Reading side-chain swaps in a minibinder for an SMP-30/Gluconolactonase/LRE-like protein

The binder covers a surface of loops and strands on an SMP-30/Gluconolactonase/LRE-like region domain-containing protein, where nonpolar patches mix with charged side chains and exposed backbone. All structures and outcomes here come from a prediction model, and real binding may differ.

Target: MGRVEDLWQTPGPRPNGLQASPDGLWVIDAENSHLYKLDHDTGQIITEVPTDTYKPSGLTVAGDEVWVASTHNSRLYRLNIDGSTIEYRDPPGVGVRDRRDSGPSYIRPHGMEYLGDGTMWVSVKPALRNYLVTVSTLDVIKSIPTPGSAPHGIAWNGEALWCGDRAMGAIHKLHPETGEILEEILIPDPEVHGLTIHDGALLFCCDPTRRVCRIEIT

Starting binder: DDDDDDDVDYTLEQLILMYNAHAEVLDNNMKSYKAGFSPKRFKKFVRKILKEMEKILKRIDEKLKE

The two are predicted to dock like this:
Amino acid sequence: MGRVEDLWQTPGPRPNGLQASPDGLWVIDAENSHLYKLDHDTGQIITEVPTDTYKPSGLTVAGDEVWVASTHNSRLYRLNIDGSTIEYRDPPGVGVRDRRDSGPSYIRPHGMEYLGDGTMWVSVKPALRNYLVTVSTLDVIKSIPTPGSAPHGIAWNGEALWCGDRAMGAIHKLHPETGEILEEILIPDPEVHGLTIHDGALLFCCDPTRRVCRIEIT
Amino acid sequence: DDDDDDDVDYTLEQLILMYNAHAEVLDNNMKSYKAGFSPKRFKKFVRKILKEMEKILKRIDEKLKE
Repeated sequence: MGRVEDLWQTPGPRPNGLQASPDGLWVIDAENSHLYKLDHDTGQIITEVPTDTYKPSGLTVAGDEVWVASTHNSRLYRLNIDGSTIEYRDPPGVGVRDRRDSGPSYIRPHGMEYLGDGTMWVSVKPALRNYLVTVSTLDVIKSIPTPGSAPHGIAWNGEALWCGDRAMGAIHKLHPETGEILEEILIPDPEVHGLTIHDGALLFCCDPTRRVCRIEIT
Repeated sequence: DDDDDDDVDYTLEQLILMYNAHAEVLDNNMKSYKAGFSPKRFKKFVRKILKEMEKILKRIDEKLKE
């Protein structure tokens, strides 16, 4: 198991979602709702833009667009890279999607992870499931249970879904068809929030400490 | 922070689905225990999930009194 290495602290007060891209580390902040892109080596701000999201806790990058889990108003936002809103959609989750205005939006989306093929994973409370959806329609292809009751960040390594869980104080490798826990990395600080993979390592952030941490995985 | 949805007024149907979701998480952890995961870690997690399920049952009972 890899050791946890502290890298730097985020510029925002409540880092909640992470997504690595070749040109930087994307961060969504739950307090100021700003979208950051940070230098991979130094953590310095490359860009910082406001968003219309509300207490967000997850994001992913799909081409030149950013999807953000706007956790506390039950929306998935599709953004331009300048942070402006293209649209927002209902997240997948408990009960029937597409209830008209009948307020089923108790669904709290968290982690998001684009797979590069027009699909993405979305981690959702209170259903405690990771949903694989088409990006274009948000139709659910399949779903697997979360490893615990407090799912947060997720990351895809090409064959398995990694999921951080605050209640368990751990990051788990999950079988993509069954949700079976294949591997467990215990985190000394149980405040795992955003999760991503960069250069064969897991990166995660901690709210409220603002830490960004790295774990080698094999 | 993570209990921010405690003031959400879930329907009875939603509460039952939440209970079943926690039961599935628990079952998935039982599979890990059978596959050789740490028994100390398993016991700790089971207790946490059972506490969440107790909260949900209490909310179900409250909803049934309405």

The 66-residue binder has an acidic N-terminal tail and two helices joined by a loop. Every swap is in the binder. Each variant is made from and compared with the working design, the best so far.

Q: What do D4N, A21M and H22N do to the starting design?

A: They are predicted to weaken binding greatly. In the first helix, M21 trades target L128 for R129, and the smaller N22 only grazes L128. The tail's N4 loses a faint touch on target R108, and the binder shifts. Reduced cover of the nonpolar L128 may contribute.

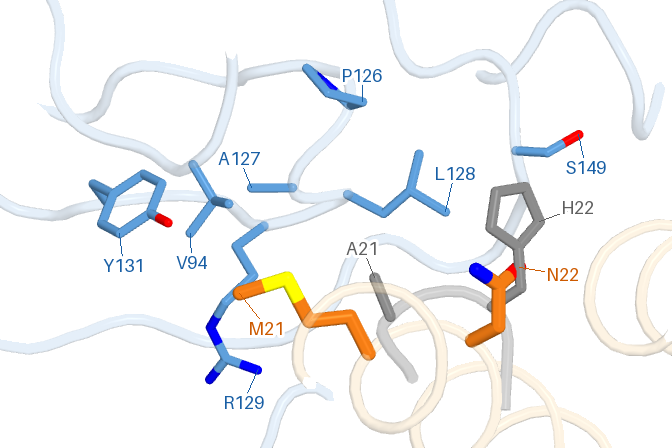
A21M and H22N near target A127, L128 and R129, with old side chains gray, new ones orange and target residues blue. These views use one predicted model apiece and draw its polar contacts as dashes; the text follows the consensus of the predictions, so the two can differ.

Q: How does the variant with E13D and H22R fare?

A: It is a better predicted binder and becomes the working design. Position 13 has no steady contact either way, while R22 lies against target L128 as histidine did. Elsewhere, binder D1 gains a salt bridge to target R166. Arginine's long stem may suit the leucine, but neither swap is tested alone.

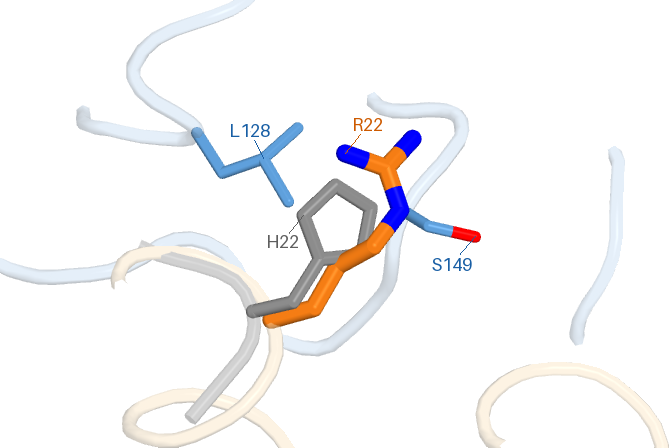
H22R beside target L128 and S149.

Q: What follows from Y10L, N28S and S38A?

A: Predicted affinity decreases. L10 still rests on target Y106, but the shorter S28 loses the hydrogen bond to the target's G179 backbone. In the connecting loop, A38 gives up a backbone hydrogen bond to target E184 and contact with L186. These lost anchors probably matter.

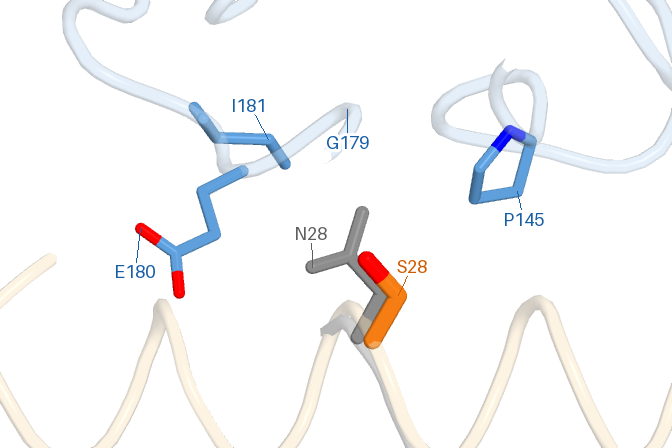
N28S near target P145 and G179.

Q: What happens with A21G, R22A and R41M?

A: Binding is predicted to diminish sharply. G21 and A22 barely reach target A127 and L128. In the second helix, R41 lay against target M168, H172 and L186 and paired with E184; uncharged M41 keeps only L186. Both lost packing and lost charge are plausible causes.

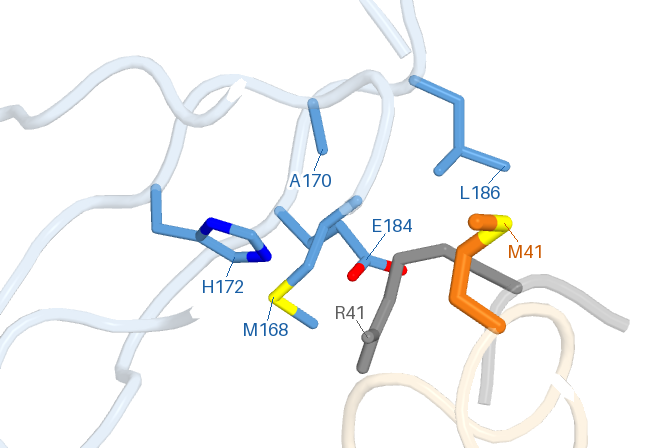
R41M among target M168, H172, E184 and L186.

Q: How do L17I, R22H and F45L compare with the working design?

A: They give a much poorer predicted binder. In the first helix, I17 loses leucine's contact with target P126 and A127, although H22 still meets L128. In the second, L45 keeps target M168 but loses G148. The blame cannot be assigned to one swap.

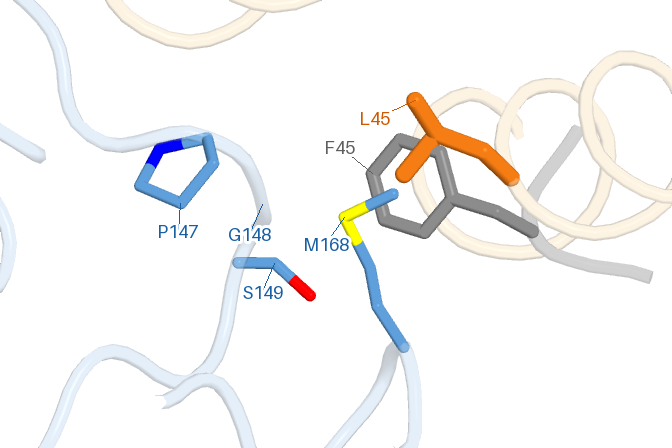
F45L near target G148 and M168.

Q: What is the effect of D1E, R22M and F37R?

A: By the model, this variant is less likely to bind. It sits differently, and none of the new residues holds a steady contact. Gone are the tail's salt bridge from D1 to target R166, R22's packing on target L128, and F37's packing along target I181 to E184. Arginine may be a poor substitute for that flat loop ring.

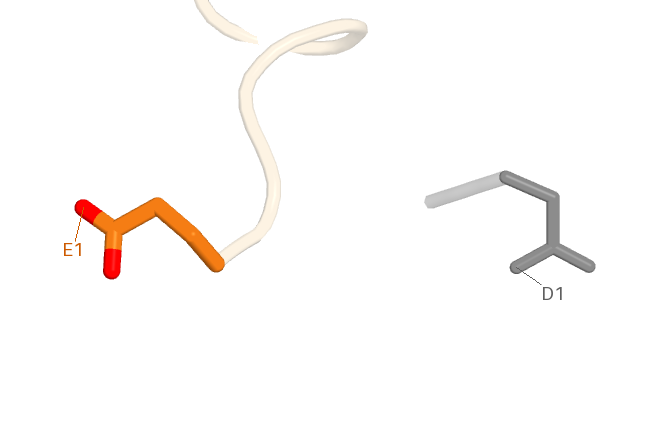
D1E, with the old binder laid onto the new pose and no target residue near enough to draw.

Q: Where do D13Y, M18Y and R22F lead?

A: These first-helix swaps are predicted to weaken binding. Y13 reaches target D98, Y18 adds target L128 to P126, and F22 adds target S149 to L128. The gains do not explain the outcome, though losses elsewhere might, including binder D2's salt bridge to target R166.

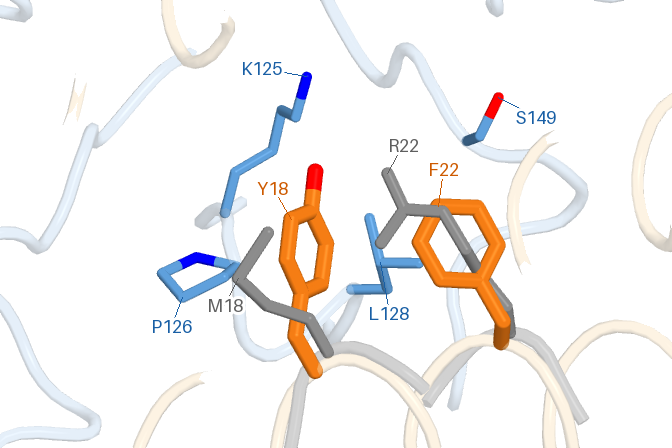
R22F and M18Y near target P126, L128 and S149.

Q: What do A21F, F45V and E54K do?

A: They are predicted to boost binding, and all are carried forward. Where alanine touched target A127 and L128, F21 spans V94, A127 and R129. V45 keeps target M168 but loses G148, and position 54 stays out of contact. Binder Y10 and Q14 move from target Y106 toward G95 and V94. The ring's broad reach is a plausible, unproven source of the gain.

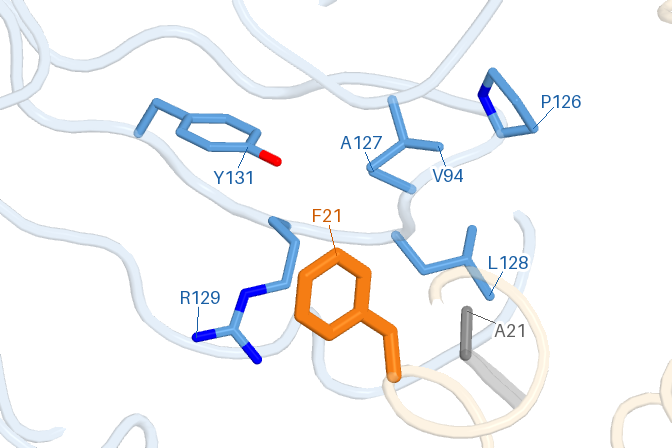
A21F among target V94, A127, L128 and R129.

Q: What comes of L17W and I49T?

A: Predicted affinity decreases steeply, and the model cannot place the binder reliably. Previously L17 touched target V94, and I49, in the second helix, touched target S149. Tryptophan may be too bulky here, or threonine too small and polar.

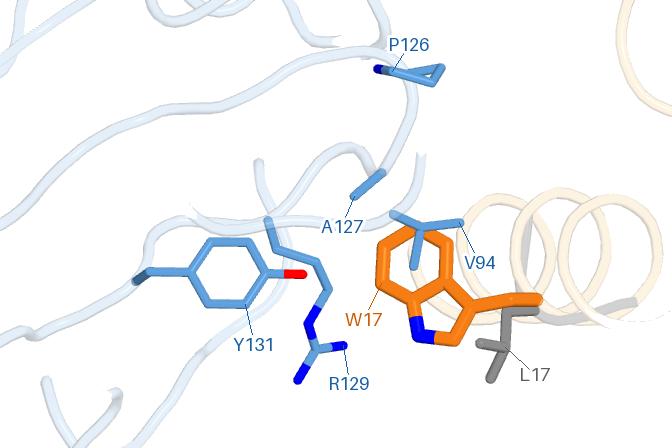
L17W near target V94 and A127, with the variant laid onto the earlier design's pose.

Q: How does the pairing of L17F and R41E fare?

A: It is far less likely to bind, by the model, and has no dependable pose. A ring replaces the leucine against target V94, and an acid replaces the arginine paired with target E184. Charge repulsion is a reasonable suspect, perhaps alongside crowding at 17.

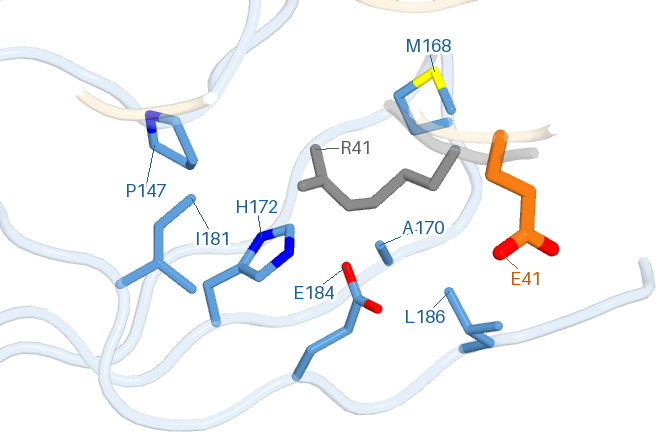
R41E near target H172 and E184, with the variant laid onto the earlier design's pose.

Q: What happens with F21M and E24F?

A: Binding is predicted to weaken considerably. M21 retains target A127 and R129 but loses V94. One helical turn along, F24 forfeits the salt bridge to target R129 and only brushes that residue and P145. Either loss could loosen the first helix.

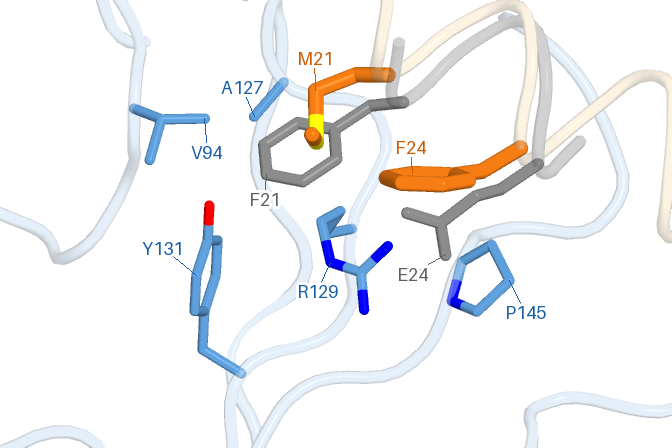
F21M and E24F near target V94, R129 and P145.

Q: What about E24W and N28Q?

A: The result is a far poorer predicted binder. W24 lies against target R129 but cannot form a salt bridge. Q28 keeps the hydrogen bond to the target's G179 backbone and adds one to that of E180. The extra contact apparently fails to offset losses such as the charge pair.

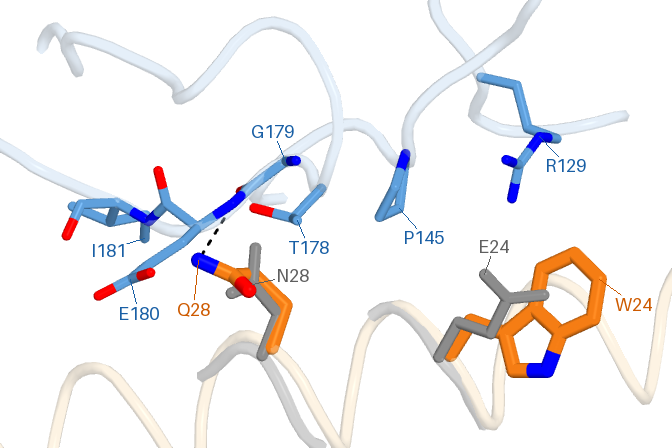
N28Q and E24W near target R129, G179 and E180.

Q: What is the effect of N28M, N29T and R41Q?

A: Predicted affinity decreases markedly. The asparagines' hydrogen bonds to the target backbone at G179 and P147 vanish, as does R41's salt bridge. In a different pose, M28 meets target I181 and E184, T29 bonds to target E184, and Q41 touches target P188. The original polar contacts probably help fix the binder's position.

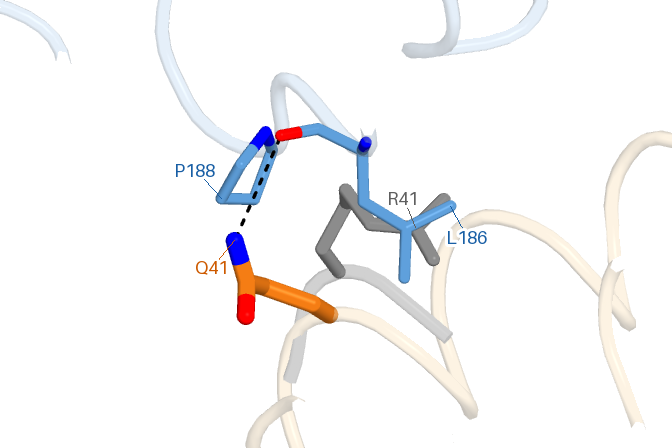
R41Q near target L186 and P188, with the old binder laid onto the new pose.

Q: What do D3N and R41E do?

A: They are predicted to diminish binding greatly, and no reliable pose emerges. In the tail, D3 had rested on target R108. Neutralizing it may cost something, but placing an acid opposite target E184 seems the larger problem.

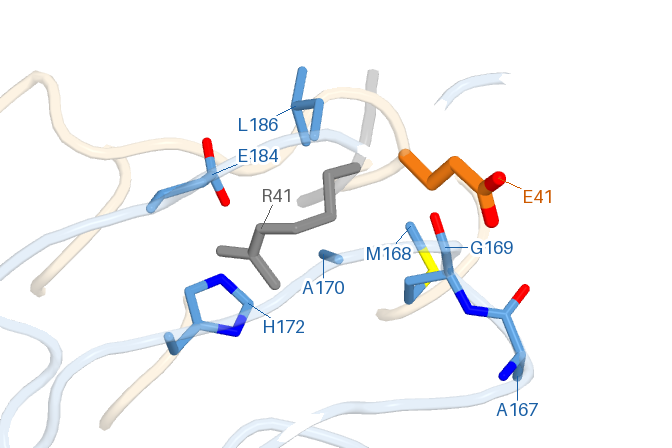
R41E near target M168 and E184, with the variant laid onto the earlier design's pose.

Q: How do K40L, R41E and E52D fare?

A: This second-helix variant is much less likely to bind, by the model, and its placement is uncertain. K40 had no steady contact, and E52 only skimmed target L128 and S149. That points again to the charge reversal at 41, although it is never tested alone.

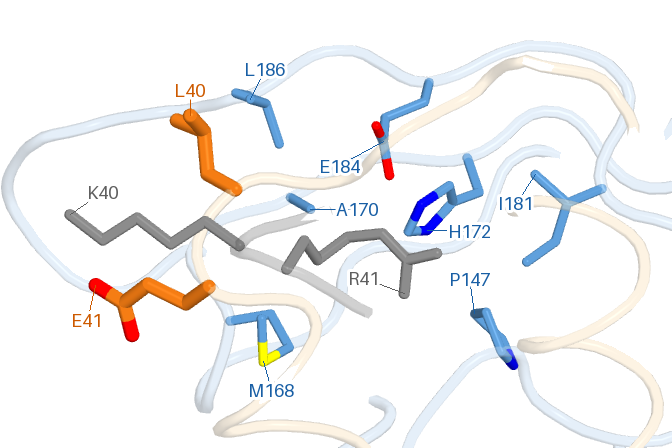
R41E and K40L near target E184 and L186, with the variant laid onto the earlier design's pose.

Q: What follows from D5Y, L17I and S32A?

A: They are predicted to strengthen binding and are kept. Y5 exchanges the tail's salt bridge to target R108 for packing on R108, K125 and P126, plus a hydrogen bond to K125's backbone. I17 and A32 preserve their contacts with target V94 and I181, making tyrosine the likeliest contributor. L17I also appeared in a poorer variant, so its effect may depend on its companions.

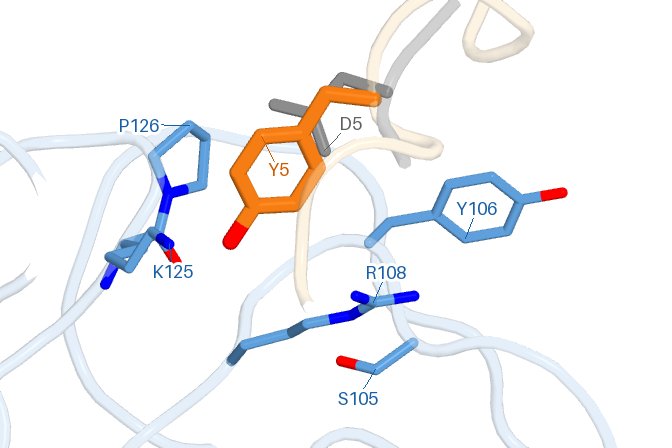
D5Y beside target R108, K125 and P126.

This variant is the best overall and a far better predicted binder than the start, with a confidently modelled interface. It carries D5Y, E13D, L17I, A21F, H22R, S32A, F45V and E54K.

Final binder: DDDDYDDVDYTLDQLIIMYNFRAEVLDNNMKAYKAGFSPKRFKKVVRKILKEMKKILKRIDEKLKE

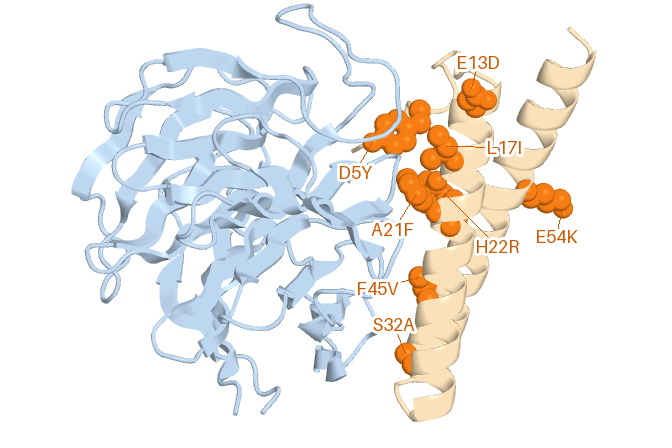
The final complex, with the target pale blue, the binder pale orange and side chains that differ from the start as orange spheres.

Since every variant combines swaps, the preferences at single positions are inferences. The predictions favor tyrosine at binder position 5 against target R108, K125 and P126, leucine or isoleucine at 17 against target V94, phenylalanine at 21 over target A127 and R129, and arginine at 22 on target L128. Binder F37 covers target I181 to E184, and valine suffices at 45 against target M168.

They also favor keeping the polar anchors: binder E24 opposite target R129, binder R41 opposite target E184, and asparagines at 28 and 29 bonding to the target backbone. The changes to avoid, by the model, are an acid or neutral residue at 41, aromatic rings at 17 or 24, and glycine or methionine at 21. Added contacts do not guarantee higher predicted affinity, especially when an existing charge pair is lost.